# Nanobody substitutions against a DUF1367 family protein

Target, a DUF1367 family protein: MGLTFPRNPKFHRRFFALLDVGFDAWEPNRKRKSYKGREMVKNRDQFREDVIILAGHYEQTFDLKGRMVIRAKSIKFARMDDVQFERLYQDVIAVLLREVCVHYKDRAELDDTVDRILGFAS

Starting nanobody (VHH): QVQLVESGGGLVQPGGSLRLSCAASRSLRSFFIVGWYRQAPGKERESVASHLRLGGTFYADSVKGRFTISRDNAKNTVYLQMNSLKPEDTAVYYCTTRLYGTTEHSWGQGTQVTVSS

Structure prediction before any mutation:
Amino acid sequence: MGLTFPRNPKFHRRFFALLDVGFDAWEPNRKRKSYKGREMVKNRDQFREDVIILAGHYEQTFDLKGRMVIRAKSIKFARMDDVQFERLYQDVIAVLLREVCVHYKDRAELDDTVDRILGFAS
Amino acid sequence: QVQLVESGGGLVQPGGSLRLSCAASRSLRSFFIVGWYRQAPGKERESVASHLRLGGTFYADSVKGRFTISRDNAKNTVYLQMNSLKPEDTAVYYCTTRLYGTTEHSWGQGTQVTVSS
């Protein structure tokens, strides 16, 4: 059983596995349909951006009509050291535990879930 | 479904103040962002102010320093304090919000603000 440690994929893989756990646990339509029979649809890209923004990694920008918008900062994993990545990762865990993954007991349980996902993928 | 009910609009003289309220049918904790938009007759709806869950606030340049968005989580209510009102602030003001991880906004019915010149 071999181990593979590509330079950039470790942070990227771990970060998105965490976001996937959060996304799968997020239930915007729990218990009811909309008044017109339409349910809200989860969007992975929007969820990812929302969580990153709430973790404090955002900037103000302007759309094509000059309107103010708030966007997640670009994450450059290749330029991060271990300390920078751990800070980002823990900020996202805190958001997920507080706002999305309310059934998880603590960060250790969430970390274990992510580790299992990564173990199956490796 | 999220219900939003605006109140506090009315007729006011230039230089006056109004405070708009937006009562939500769900805890404000469920909302990624809440905001105020306005639409004047014959014009497109425009963003006025937005409030992120974690305290970040953003304003259109035309209202900076005059308008303040705030929230009361205990009352599930978002506020827009409007000071130094001008005739060009005349519009229907709408409260809007979006849940985490969705793309669809919920809107209230709107409340009319009229600043007579």
């Amino acid at each position: 059983m071999g181990l593979t440690f590509p330079r950039n994929p470790k942070f990227h893989r771990r970060f998105f596995a965490l976001l996937d756990v959060g996304f799968d646990a997020w239930e915007p339509n729990r218990k009811r349909k909309s008044y017109k029979g339409r349910e809200m649809v989860k969007n992975r890209d929007q969820f990812r951006e929302d969580v990153i923004i709430l973790a404090g990694h955002y900037e103000q920008t302007f759309d094509l009509k000059g309107r103010m918008v708030i966007r997640a900062k670009s994450i450059k994993f290749a330029r991060m050291d271990d300390v920078q990545f751990e800070r980002l990762y823990q900020d996202v865990i805190a958001v997920l535990l507080r706002e999305v993954c309310v059934h998880y007991k603590d960060r250790a349980e969430l970390d274990d879930t992510v580790d299992r996902i990564l173990g199956f993928a490796s | 479904q999220v219900q939003l009910v605006e109140s506090g609009g009315g007729l006011v003289q230039p230089g006056g103040s109004l405070r708009l309220s937006c009562a939500a049918s769900r805890s404000l904790r469920s909302f990624f962002i809440v905001g105020w938009y306005r639409q004047a007759p014959g014009k497109e709806r425009e963003s006025v102010a937005s409030h992120l869950r974690l305290g970040g606030t953003f304003y259109a340049d035309s209202v900076k320093g005059r308008f303040t968005i705030s929230r009361d989580n205990a009352k599930n209510t978002v506020y827009l304090q409007m000071n130094s009102l001008k005739p060009e602030d005349t519009a229907v003001y709408y409260c809007t919000t979006r849940l985490y991880g969705t793309t669809e906004h919920s809107w209230g019915q709107g409340t009319q603000v009229t600043v007579s010149s």

The target site spans helices (including F47, D50, I53, L54 and E99), strands (including Y58, Q60 and I70) and loops (including W26 and R32 to N43). Numbering is sequential along each chain, with no antibody scheme applied.

All structures and binding changes here are a model's predictions, not measurements. Each candidate is built on and compared with the template, the best design so far. The starting nanobody has no reliably predicted binding pose.

## 1. Position 29

Changing R to Y at position 29, in CDR1, leaves the calculation indifferent. Neither version docks convincingly, and the template stays.

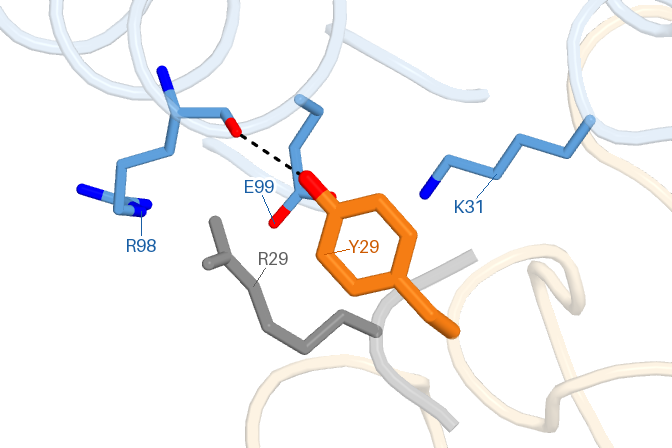
R to Y at position 29 near target K31, R98 and E99, with the old side chain gray, the new one orange and target residues blue. Only one of the repeated predictions is pictured each time, with dashes for its possible hydrogen bonds; the description keeps to bonds found in a majority of the models.

## 2. Positions 52, 53, 101 and 103

This candidate combines L to I at position 52 and R to T at 53 (CDR2) with G to R at 101 and T to I at 103 (CDR3). The calculation disfavors it. With no dependable pose, contacts cannot say why.

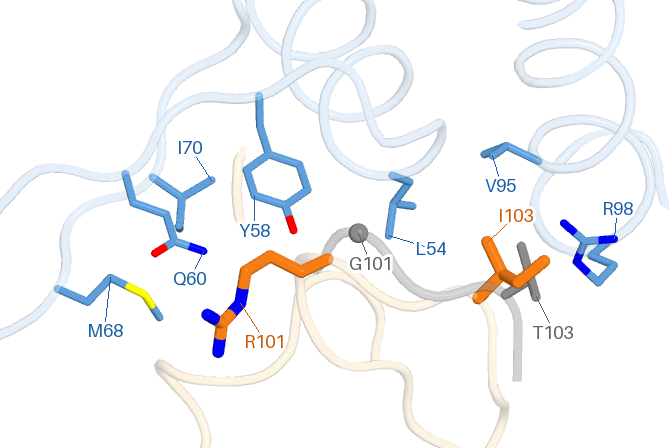
G to R at 101 and T to I at 103 near target L54, Y58 and I70, with the old binder overlaid on the new pose.

## 3. Position 100

Y to R at position 100, in CDR3, is disfavored. A charged side chain replaces an aromatic one, but the pose remains too uncertain to interpret.

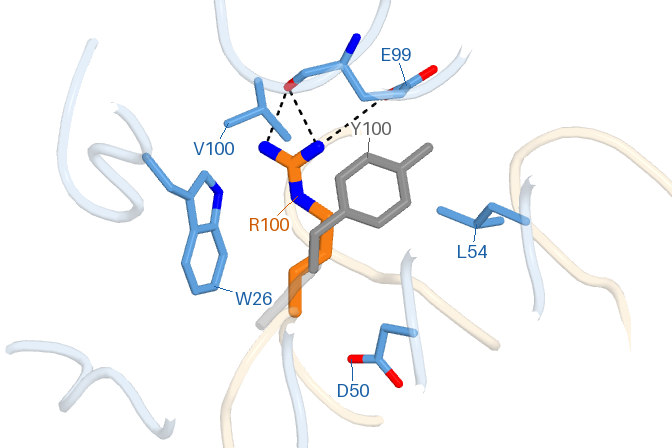
Y to R at 100 near target W26, D50, L54 and E99.

## 4. Positions 99 and 102

L to Y at position 99 and T to Y at 102, both in CDR3, are strongly favored by the calculation. A credible pose emerges: both tyrosines lie against target R32, and binder Y102 also meets target M40, V41 and K42. Broad rings suit the long side chains of this loop, though neither substitution can be credited alone. This becomes the template.

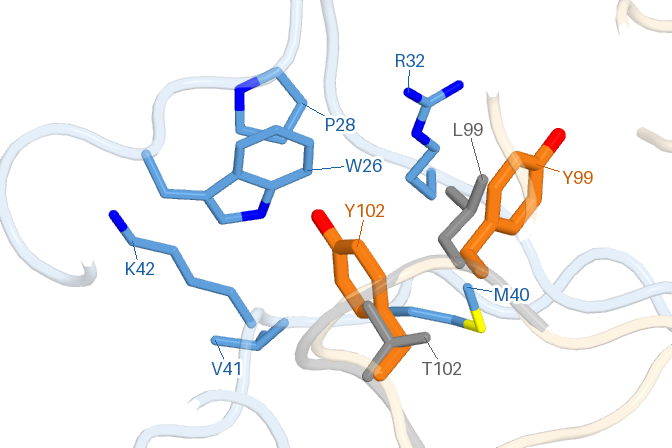
L to Y at 99 and T to Y at 102 with target R32, M40, V41 and K42.

## 5. Position 100

The calculation favors Y to L at position 100. The tyrosine touches target W26, L54 and E99, while leucine keeps W26 and reaches target F47 and V100. A smaller, fully nonpolar side chain probably fits this hydrophobic patch better. Leucine is carried forward.

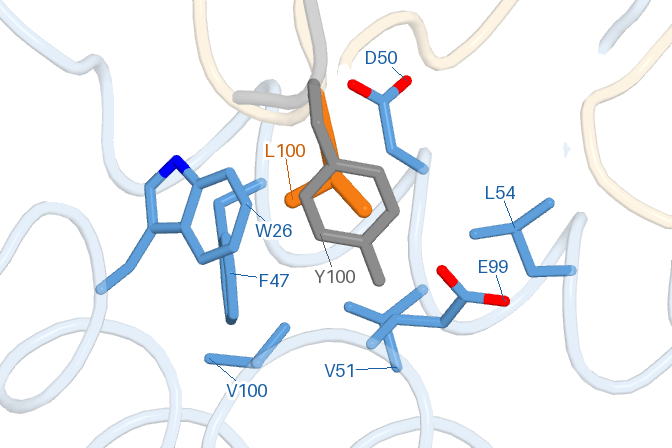
Y to L at 100 among target W26, F47, L54 and V100.

## 6. Position 105

H to Y at position 105, in CDR3, makes little difference to the calculation. Histidine only grazes target Y35, and tyrosine finds no lasting partner. Binder Y102 trades target R32 for P28. The template keeps histidine.

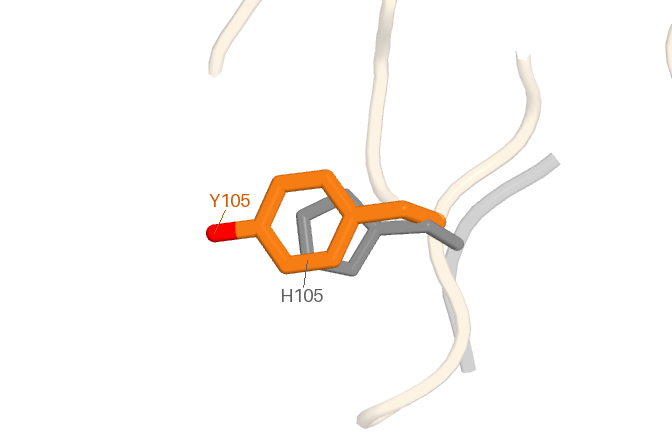
H to Y at 105, with no target residue close enough to draw.

## 7. Positions 53, 59, 101 and 106

R to P at position 53, Y to V at 59, G to T at 101 and S to Q at 106 are together heavily disfavored. The pose shifts. Binder P53 settles on target I53, L54, Y58 and I70, but arginine's salt bridge to target E99 is gone. So are binder G101's backbone hydrogen bonds to target N43 and D50, while binder positions 59 and 106 lose touch with the target. No single cause can be isolated.

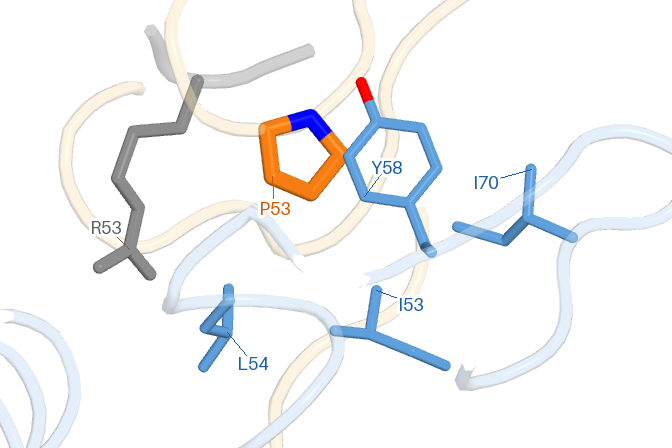
R to P at 53 with target I53, L54, Y58 and I70, the old binder overlaid on the new pose.

## 8. Positions 30 and 101

Pairing S to Y at position 30 (CDR1) with G to T at 101 is also strongly disfavored, and no reliable pose survives. Binder S30 only brushes target R32 in the template, whereas G101 bonds to target N43 and D50. A branched threonine may crowd that close backbone approach, although the tyrosine could contribute.

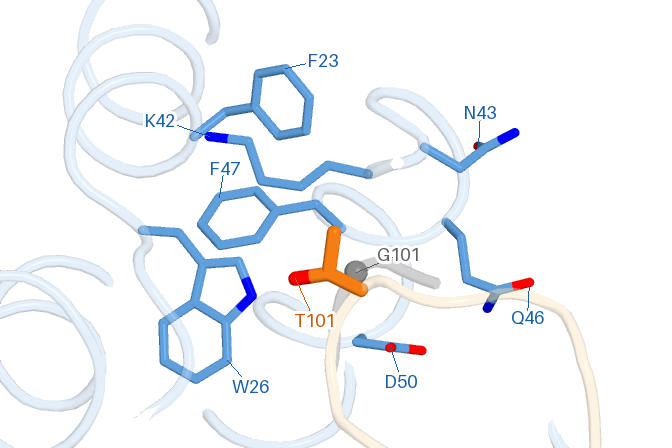
G to T at 101 near target N43, F47 and D50.

## 9. Position 59

The calculation is neutral on Y to F at position 59, in CDR2. A backbone hydrogen bond to target Q60 gives way to faint contact with target Q60 and M68, and binder Y99 gains a hydrogen bond to target R32. The hydroxyl at 59 seems dispensable, but the template is unchanged.

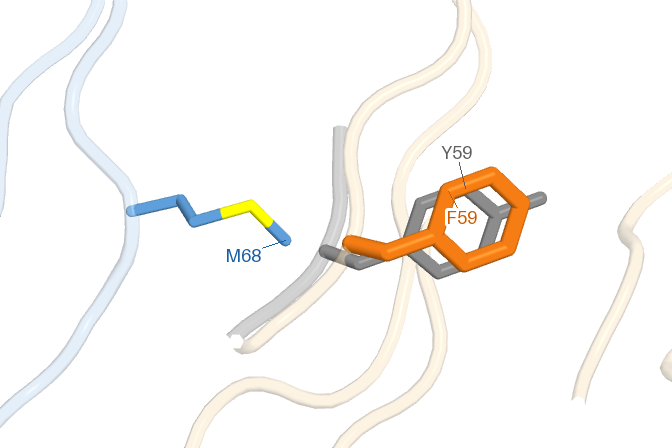
Y to F at 59 beside target M68.

## 10. Positions 52 and 102

L to I at position 52 with Y to W at 102 is disfavored. Binder residue 52 switches from target I53 to I70. Tyrosine at 102 spans target W26, R32 and M40 to K42, but tryptophan retains only M40. The larger ring may fit this loop poorly, though it is not tested alone.

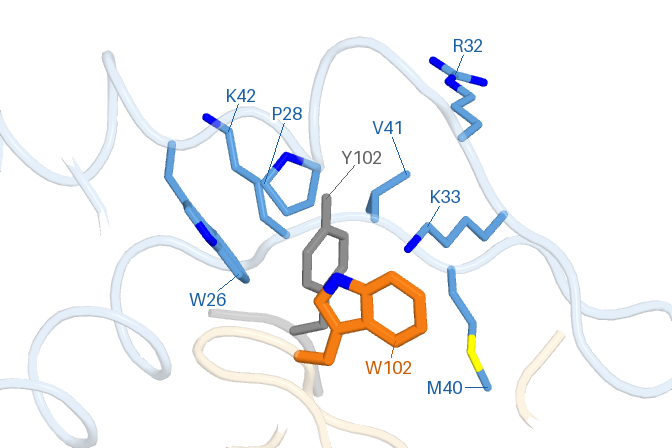
Y to W at 102 near target W26, R32, M40, V41 and K42.

## 11. Position 58

The calculation disfavors F to Y at position 58, in CDR2. Phenylalanine rests on target Y58, Q60 and I70; tyrosine keeps I70 but exchanges the others for M68. Binder L52 also loses target I53. Accommodating the hydroxyl probably displaces the ring on these strands.

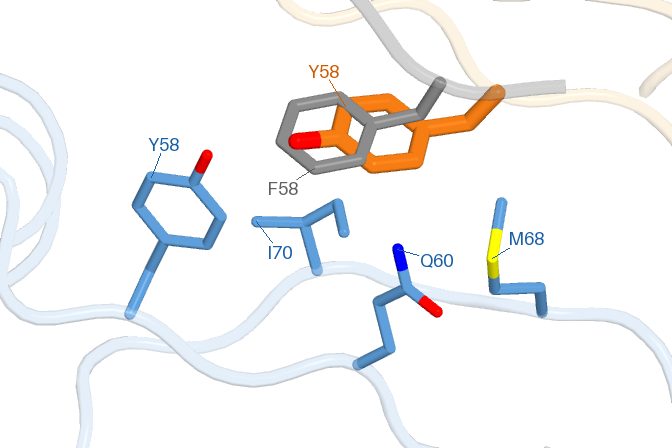
F to Y at 58 with target Y58, Q60, M68 and I70.

## 12. Positions 32 and 98

F to K at position 32 (CDR1) and R to V at 98 (CDR3) are sharply disfavored as a pair. Lysine forms a salt bridge to target D50 but gives up phenylalanine's contacts with target I53 and L54. Valine loses arginine's own bridge to D50 and its contact with target Q46. The pose moves, suggesting that a substitute salt bridge cannot cover these combined losses.

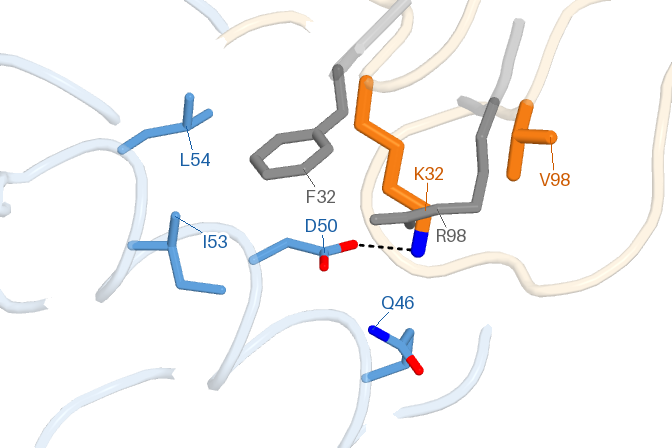
F to K at 32 and R to V at 98 with target Q46, D50, I53 and L54.

## 13. Position 101

G to A at position 101 is disfavored by the calculation. Alanine preserves the backbone hydrogen bonds to target N43 and D50 and adds contact with target F47. However, binder Y99, E104 and S106 lose their contacts with target R32, S34 and Y35, respectively. Even a methyl group here appears to disturb the rest of CDR3.

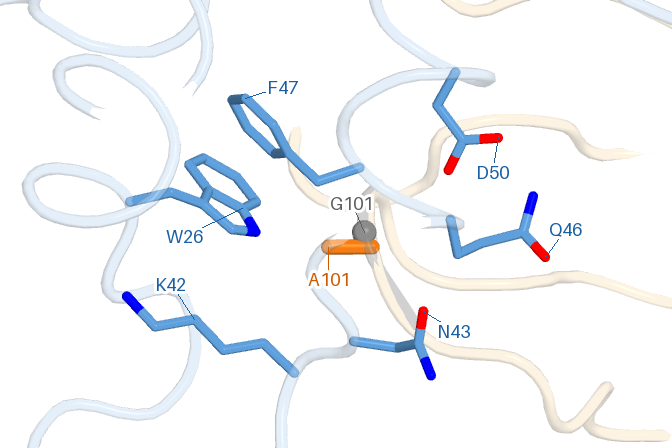
G to A at 101 near target N43, F47 and D50.

## 14. Position 105

The calculation goes against H to G at position 105. Little direct contact is lost, but binder Y102 leaves target R32 and binder S106 leaves target Y35. Glycine's flexibility may loosen the loop.

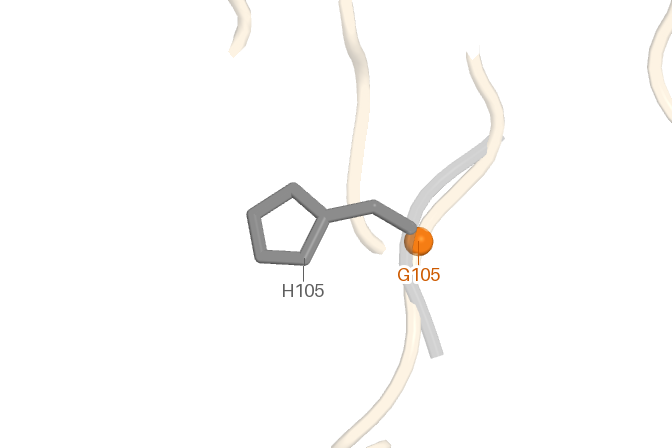
H to G at 105, with no target residue near enough to show.

## 15. Positions 52, 54, 55 and 105

L to I at position 52, L to R at 54, G to L at 55 and H to Y at 105 are favored together and give a new template. In CDR2, leucine at 55 meets target I53, L54 and Y58, where glycine has no stable contact. Binder R54 gives up leucine's contact with target L54 but forms a salt bridge to target E99, despite nearby positive target R98. Binder I52 moves to target I70, and binder Y105 only skims target Y35. Since that tyrosine is neutral alone, the gain plausibly comes from CDR2.

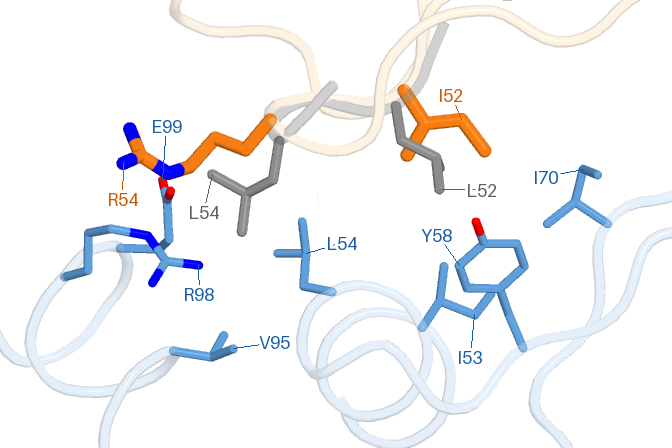
L to R at 54 and L to I at 52 with target I70, R98 and E99.

## 16. Positions 105 and 106

Y to A at position 105 with S to T at 106 is disfavored. Both positions lose contact with target Y35, as does binder W107, and binder Q1 loses its hydrogen bond to that residue's backbone. This edge of the interface seems to loosen, through either substitution or both.

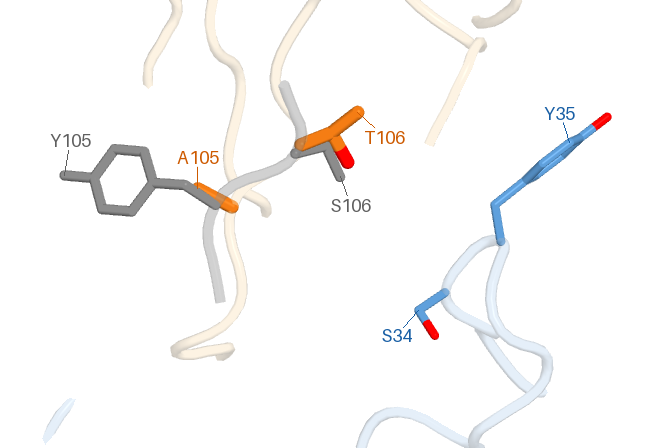
Y to A at 105 and S to T at 106 near target S34 and Y35.

## The resulting design

Candidate 15 is the best overall, greatly favored over the start and with a confidently predicted interface. It carries I52, R54, L55, Y99, L100, Y102 and Y105.

Its sequence: QVQLVESGGGLVQPGGSLRLSCAASRSLRSFFIVGWYRQAPGKERESVASHIRRLGTFYADSVKGRFTISRDNAKNTVYLQMNSLKPEDTAVYYCTTRYLGYTEYSWGQGTQVTVSS

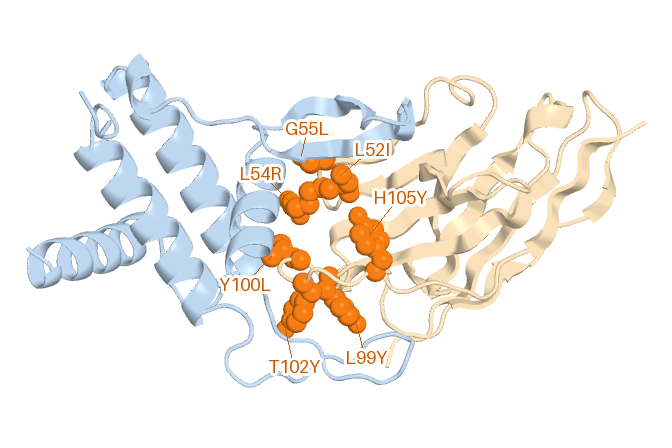
The final complex, with the target pale blue, the binder pale orange and side chains that differ from the start as orange spheres.

## What the predictions favor

In CDR3, the predictions favor tyrosines at 99 and 102 against the target loop around R32 and M40, leucine at 100 against target W26 and F47, and glycine at 101, bonding through its backbone to target N43 and D50.

Nonpolar binder residues F32, I52, L55 and F58 cover the patch formed by target I53, L54, Y58 and I70. Complementary charges surround it: binder R98 pairs with target D50, and binder R53 and R54 with target E99. Farther out, binder E104 pairs with target R38, and framework E44 with target K65 and R67. Several of these preferences rest on grouped substitutions, and the two glutamates are never varied.

On the binder, the predictions argue against a side chain at 101, a hydroxyl on the ring at 58 and glycine at 105. Less certainly, they also discourage tryptophan at 102 and replacing F32 or R98.